Minibinder variants against a DUF3301 domain-containing protein

Target, a DUF3301 domain-containing protein from Pseudomonadota: MVIELIDLFVLAFFGSAGYYLFSATRVRELAIQAVRRASRDGDFQFLDDSVALQRVSLSRDSSGRWRMWRQYRFEYSYDGVQREAGAVIMLGKRLQSLVVTEPGQVLH

Starting minibinder, 79 residues: HKLKEEIRAKTIGFILKSGPAIITAEFIKELKKIIKKAGGKESERIEKILLILQDLFLQGVMEAMNLFDDIIRDIKELQ

Structure prediction before any mutation:
Amino acid sequence: MVIELIDLFVLAFFGSAGYYLFSATRVRELAIQAVRRASRDGDFQFLDDSVALQRVSLSRDSSGRWRMWRQYRFEYSYDGVQREAGAVIMLGKRLQSLVVTEPGQVLH
Amino acid sequence: HKLKEEIRAKTIGFILKSGPAIITAEFIKELKKIIKKAGGKESERIEKILLILQDLFLQGVMEAMNLFDDIIRDIKELQ
């Protein structure tokens, strides 16, 4: 069996992609945890299956290193009936911002 | 020189900002045009897939930018 150089590159590419996808999924879980904590503090009902990646970018953290800047959209309710949209911003693995947005400011 | 460092940082920032943004924007724009005819649910699913691809690409860019910063720091320590 002959292993060509292109086979090694393909394996490295898919291995690297898998690692980075796992990292992104972990950050989404951390964002869900941050919103869940905020829902307990703010007395609103969080819809955890509504968390979806909305925007990605890069930003420097407080130590000057580049980290993934990720904005997630989520839905919540104060009364369990009317749905509101909010945003959570993660810088790397840390919560940078959590925004509760009025219905007229964010489209579903 | 501080000027040298500013030019280097500006050049790296321009290349990284221009490349990912241009490729992502044009690719998403073309796909949205094609899928508008297929329906909103299909278009939304593809936009989510494109965001995942953009996330993968930016993670690679992030690693490269941190590597460049480390190299620049090491060069300064040699001087």
């Amino acid at each position: 069996m002959v292993i060509e150089l292109i086979d090694l590159f393909v394996l490295a590419f898919f291995g690297s992609a898998g690692y980075y996808l796992f990292s992104a999924t972990r950050v989404r879980e951390l964002a869900i945890q941050a919103v869940r904590r905020a829902s307990r503090d703010g007395d609103f009902q969080f819809l955890d299956d509504s968390v979806a990646l909305q925007r990605v970018s890069l930003s420097r953290d407080s130590s000057g290193r580049w980290r993934m800047w990720r904005q997630y959209r989520f839905e919540y309710s104060y009364d369990g009936v009317q749905r509101e949209a909010g945003a959570v911003i993660m810088l790397g693995k840390r919560l940078q911002s959590l925004v509760v947005t009025e219905p007229g400011q964010v489209l579903h | 020189h501080k000027l040298k460092e500013e030019i280097r940082a500006k050049t790296i920032g321009f290349i990284l900002k221009s490349g990912p943004a241009i490729i992502t924007a044009e690719f998403i724009k073309e796909l949205k045009k094609i899928i508008k005819k297929a329906g909103g649910k299909e278009s939304e699913r593809i936009e989510k897939i494109l965001l995942i691809l953009q996330d993968l690409f930016l993670q690679g860019v992030m690693e490269a930018m941190n590597l460049f910063d480390d190299i620049i720091r090491d060069i300064k320590e040699l001087q």

The site had a helical part, including target Phe13, Ala17, Tyr20 and Leu21, and a strand surface where target Val56, Leu58, Trp66 and Met68 lay among Arg60, Arg65 and Arg70. The starting binder met both parts with its second helix. All structures were computed, and every statement about binding rests on a prediction of the interface, not a measurement.

The first design carried Gly60His, at a second-helix position with no steady target contact. With this mutation, the modelled complex seemed more tightly bound. His60 rested against target Tyr20, and binder Met62 also reached target Met68. The histidine ring probably gave the tyrosine a packing surface that glycine lacked. This design became the current lead.

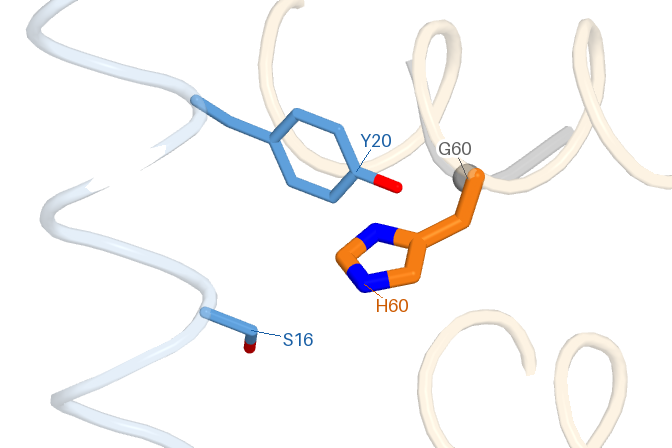
Gly60His beside target Ser16 and Tyr20, with the old residue in gray, the new in orange and the target's residues in blue. Only one of the repeated predictions is pictured each time, with dashes for its possible hydrogen bonds; some don't hold up in repeat predictions, and the text doesn't count them.

Asp55Ser and Leu58Glu came next. Binder Asp55 had touched target Val56 and formed a salt bridge with Arg70, while binder Leu58 had lain against target Val56, Ser57, Leu58 and Met68. When both mutations were made, predicted binding fell sharply, and no reliable pose emerged. Losing the salt bridge or putting a charge on a nonpolar patch could each explain this.

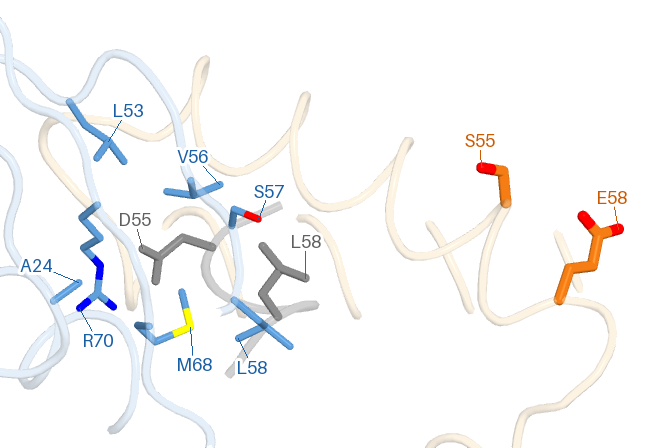
Asp55Ser and Leu58Glu laid onto the current lead's pose, near target Val56, Leu58, Met68 and Arg70.

Another design combined Gln59Met and Asn66Glu. Binder Gln59 had hydrogen-bonded to the backbone of target Tyr20 and packed against Tyr20 and Met68. Binder Asn66 had bonded to the backbone of target Trp66 and touched Arg65 and Trp66. The complex was predicted to be far looser than with the current lead, and its arrangement was uncertain. Both amides may matter, since neither replacement side chain normally donates a hydrogen bond.

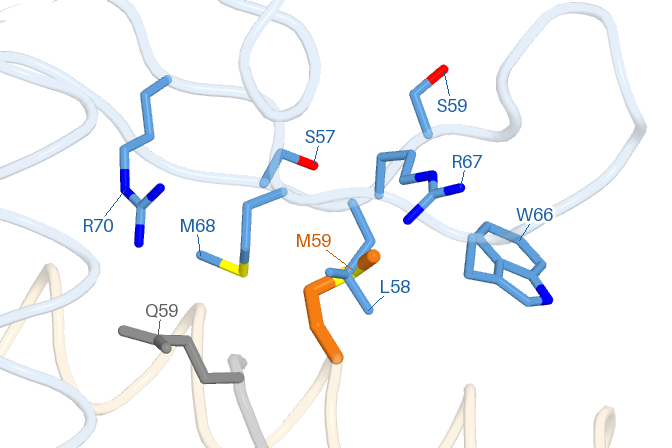
Gln59Met laid onto the current lead's pose, with target residues including Trp66, Met68 and Arg70.

Met62Ala shortened a binder side chain that had contacted target Leu58, Trp66, Arg67 and Met68. It greatly weakened predicted affinity. Ala62 reached only Trp66, and a new hydrogen bond from binder Glu63 to target Tyr20 did not make up the loss. Methionine's length was apparently needed to fill this part of the strand surface.

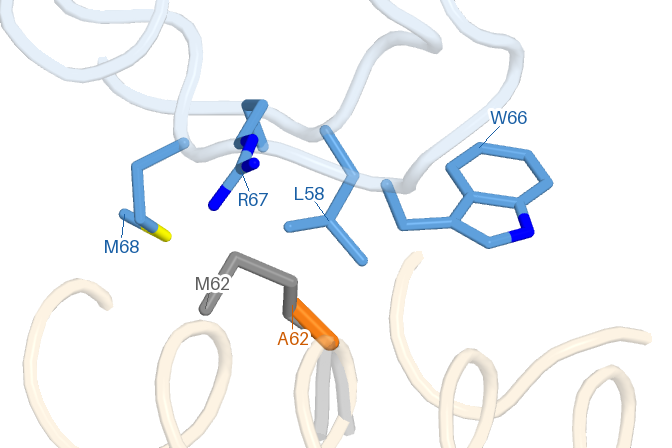
Met62Ala with target Leu58, Trp66, Arg67 and Met68.

Leu56Phe was then paired with Asn66Glu. Binder Leu56 had sat against target Ala17, Tyr20 and Leu21, and binder Asn66 against target Arg65 and Trp66. The pair badly hurt predicted binding, and the binder could not be placed with confidence. Phenylalanine may have crowded the target helix. Asn66Glu was also suspect, having appeared in two poor designs, though not alone.

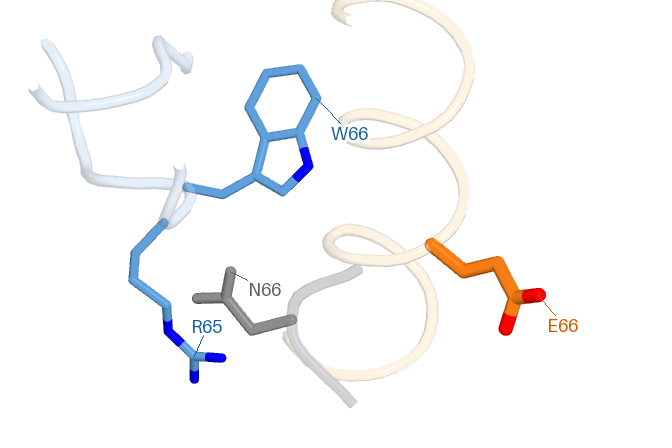
Asn66Glu laid onto the current lead's pose, beside target Arg65 and Trp66.

Met65Leu changed a binder residue whose only partner was target Trp66. Computationally, this binder bound comparably to the current lead. Leu65 kept the contact, suggesting that either aliphatic side chain could cover the indole ring. The mutation was not carried forward.

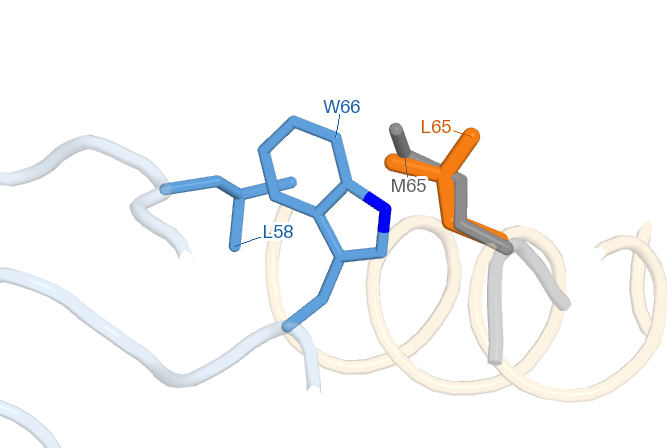
Met65Leu with target Leu58 and Trp66.

Ser43Arg and His60Pro both fell in the binder's second helix, where Ser43 had no steady target contact and His60 lay against target Tyr20. With these mutations, the modelled complex seemed about as tightly bound. Arg43 found no partner, and Pro60 still touched Tyr20. Binder Glu63 gained packing and a hydrogen bond with that tyrosine, while binder Val61 lost target Leu58. These shifts may have balanced out, and the current lead stayed.

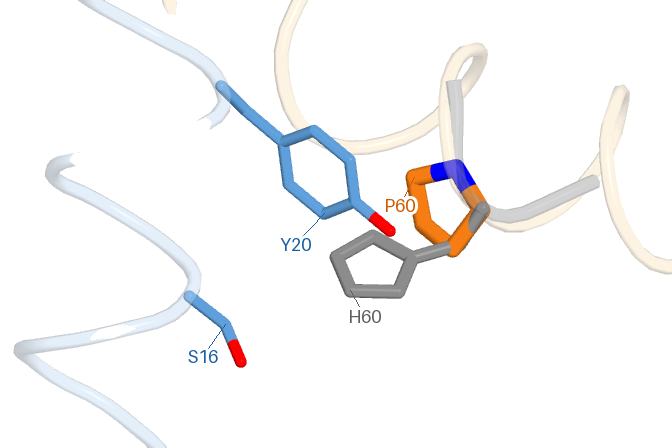
His60Pro with target Ser16 and Tyr20.

Lys17His came with His60Gly. Lys17, in the binder's first helix, had only grazed target Tyr20, whereas His60 had packed against it. When both were changed, predicted binding stayed about level. His17 packed against Tyr20 and hydrogen-bonded to it, Gly60 hardly reached it, and binder Leu56 lost target Ala17. Engaging the tyrosine from the first helix plausibly offset the return to glycine. Neither mutation was kept.

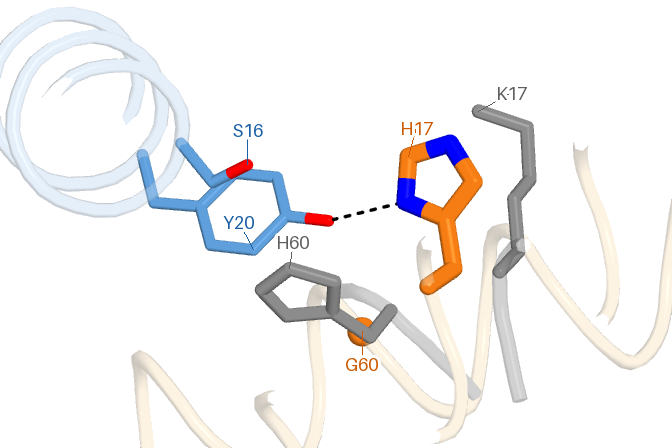
Lys17His and His60Gly with target Ser16 and Tyr20.

Leu56Met and Gln59Asn altered the binder's packing on target Ala17, Tyr20, Leu21 and Met68 and its bond to the Tyr20 backbone. The predicted complex was much looser than with the current lead. Met56 retained only Tyr20, while Asn59 lost the backbone bond and just brushed Met68. Binder His60 also left Tyr20, although binder Asp55 and the backbone of Ile52 gained hydrogen bonds to it. Asparagine was probably too short, and methionine may have fitted less snugly than branched leucine.

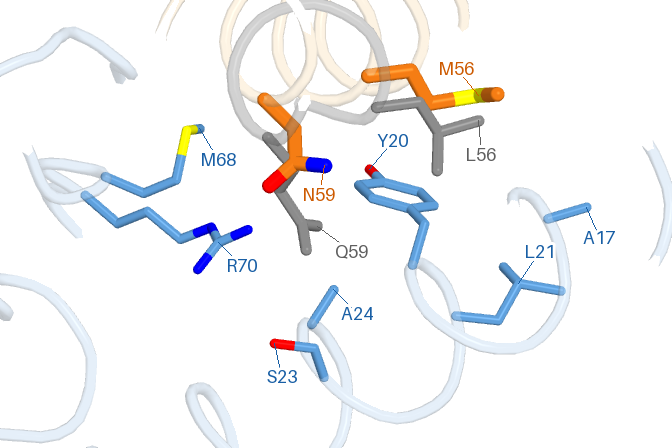
Leu56Met and Gln59Asn with target residues including Ala17, Tyr20, Leu21 and Met68.

Met65Tyr and Asp70Ala replaced binder residues that had, respectively, touched target Trp66 and formed a salt bridge with target Arg65. Together they weakened expected affinity severely, leaving no dependable pose. The lost charge pair or the bulk of tyrosine could have been responsible, and their effects could not be separated.

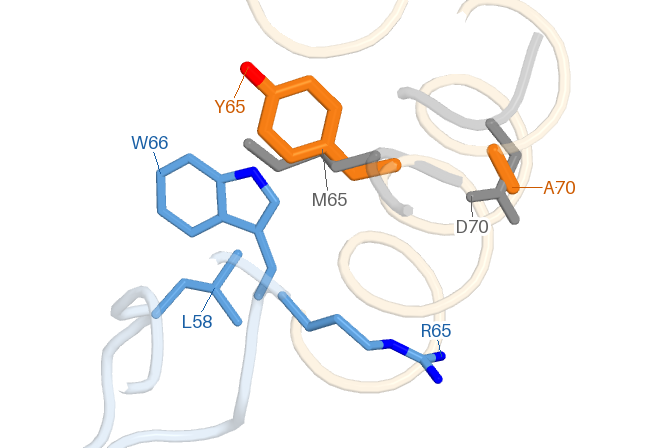
Met65Tyr and Asp70Ala with target Leu58, Arg65 and Trp66.

Next came Met65His with Asp69Gln. Binder Met65 had rested on target Trp66, and binder Asp69 had paired with target Arg60. The mutations did great harm to predicted binding, and the model gave no trustworthy contacts. Neutral glutamine could not preserve the salt bridge, and histidine may have suited the tryptophan less well than methionine or leucine.

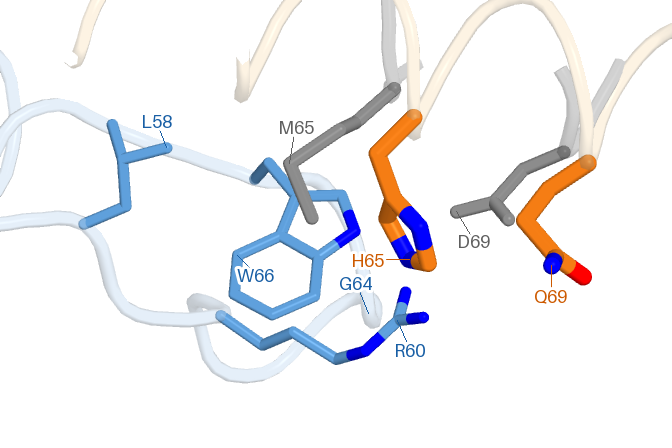
Met65His and Asp69Gln laid onto the current lead's pose, near target Leu58, Arg60 and Trp66.

Met62Gln returned to the binder residue that spanned target Leu58, Trp66, Arg67 and Met68. In the computation, this binder bound far less favorably than the current lead, with no well-defined pose. Since glutamine is close to methionine in length, the position appeared to need nonpolar character as well as reach.

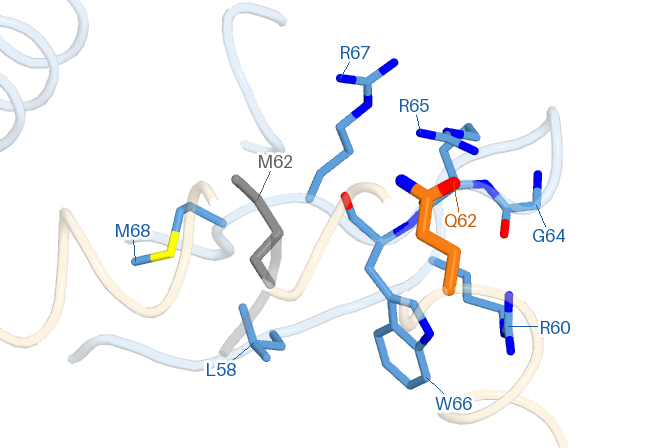
Met62Gln laid onto the current lead's pose, among target Leu58, Trp66, Arg67 and Met68.

Gln54Tyr and His60Ile changed binder residues that had packed against target Val56 and Tyr20, respectively. With this pair, the modelled complex seemed more loosely bound. Each new side chain made only glancing contact with its partner, suggesting that added hydrophobicity was no substitute for a matching shape.

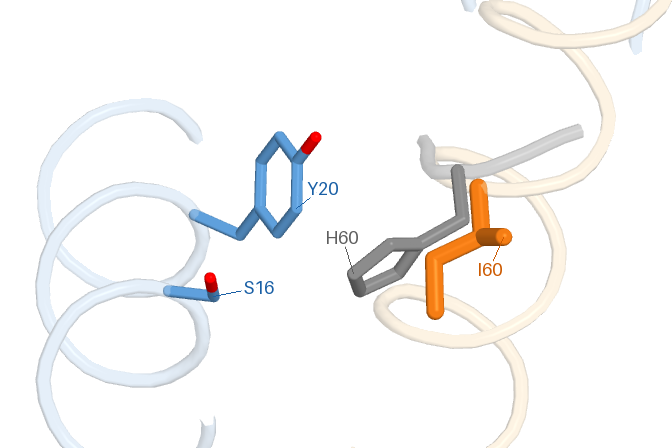
His60Ile with target Ser16 and Tyr20.

Ser18Val and Thr24Phe lay in the binder's first helix. Ser18 had no steady target contact, and Thr24 scarcely reached target Phe13. When both mutations were made, predicted binding rose sharply. Phe24 packed against Phe13, binder Lys17 gained a hydrogen bond to target Tyr20, and Val18 remained without a partner. Pairing the aromatic rings probably extended the nonpolar interface, though an indirect contribution from Val18 could not be excluded. This design, which retained His60, became the current lead.

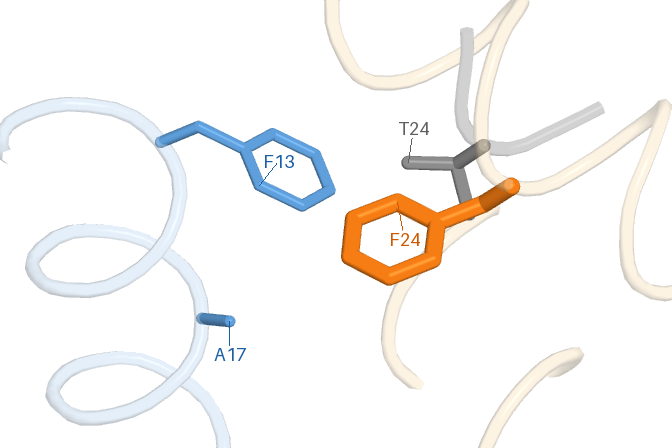
Thr24Phe with target Phe13 and Ala17.

Leu51Ile and Leu78Ala followed in the second helix. Binder Leu51 had touched target Leu53 and Gln54, while binder Leu78 had no regular partner. The pair left predicted affinity essentially as it was. Ile51 kept those contacts and added target Arg55, binder Asp55 reached target Leu53, and Ala78 stayed off the interface. Either branched side chain seemed adequate at position 51, and neither mutation was retained.

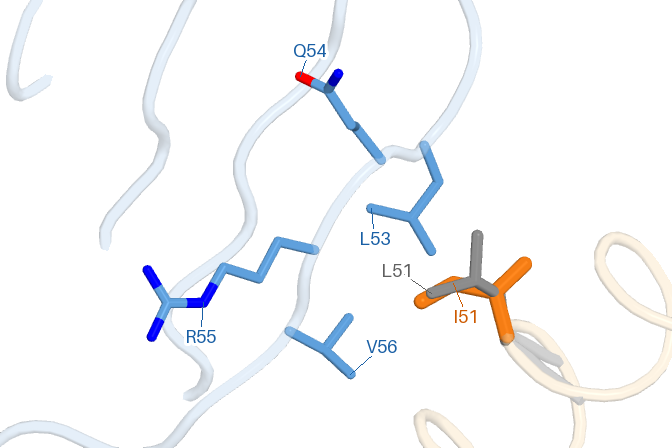
Leu51Ile with target Leu53, Gln54, Arg55 and Val56.

Ile34Glu, in the binder's first helix, was combined with Ile46Leu in the second. Neither isoleucine had been in steady contact with the target. The mutations helped predicted binding, and the design became the current lead. Neither new residue engaged the target, so the contacts did not explain the gain.

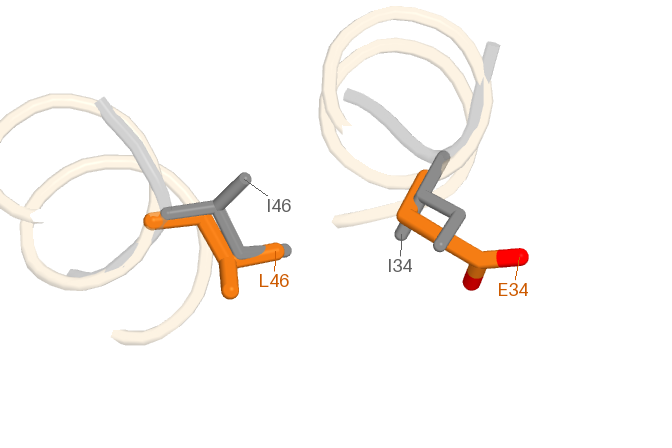
Ile34Glu and Ile46Leu, with no target residue close enough to be drawn.

The best design overall carried Ser18Val, Thr24Phe, Ile34Glu, Ile46Leu and Gly60His. Its interface was modelled with confidence, and it was predicted to bind far better than the start.

Its sequence: HKLKEEIRAKTIGFILKVGPAIIFAEFIKELKKEIKKAGGKESERLEKILLILQDLFLQHVMEAMNLFDDIIRDIKELQ

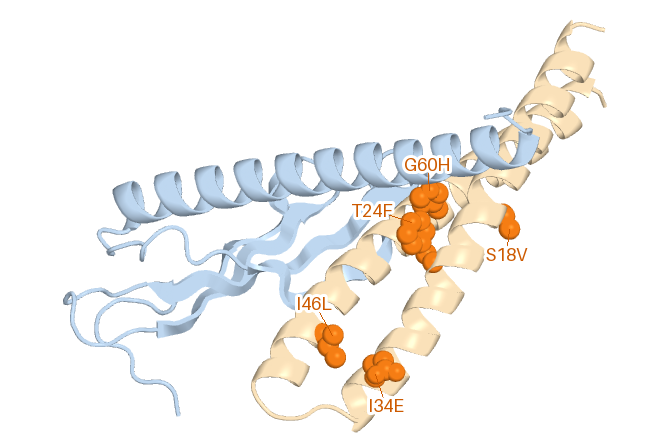
The whole final complex, with the target in pale blue, the binder in pale orange and the side chains that differ from the start as orange spheres.

The predictions favored a binder that laid nonpolar side chains along the target's strands. The clearest case was binder Met62, which appeared to need both length and hydrophobicity. Binder positions 51 and 65 tolerated similar aliphatic residues. Evidence from paired mutations also supported keeping binder Leu56 and Leu58 for packing, Gln59 and Asn66 for hydrogen bonds to the target backbone, and Asp55, Asp69 and Asp70 opposite target Arg70, Arg60 and Arg65, respectively.

On the target helix, the predictions favored a side chain that packed against Tyr20, such as binder His60, and an aromatic partner for target Phe13, supplied by binder Phe24 in a design that also introduced Val18. They argued against a small or polar residue at binder position 62. Less directly, they argued against a charge at binder position 58, replacing its backbone-binding amides, or neutralizing the aspartates that faced the target's arginines.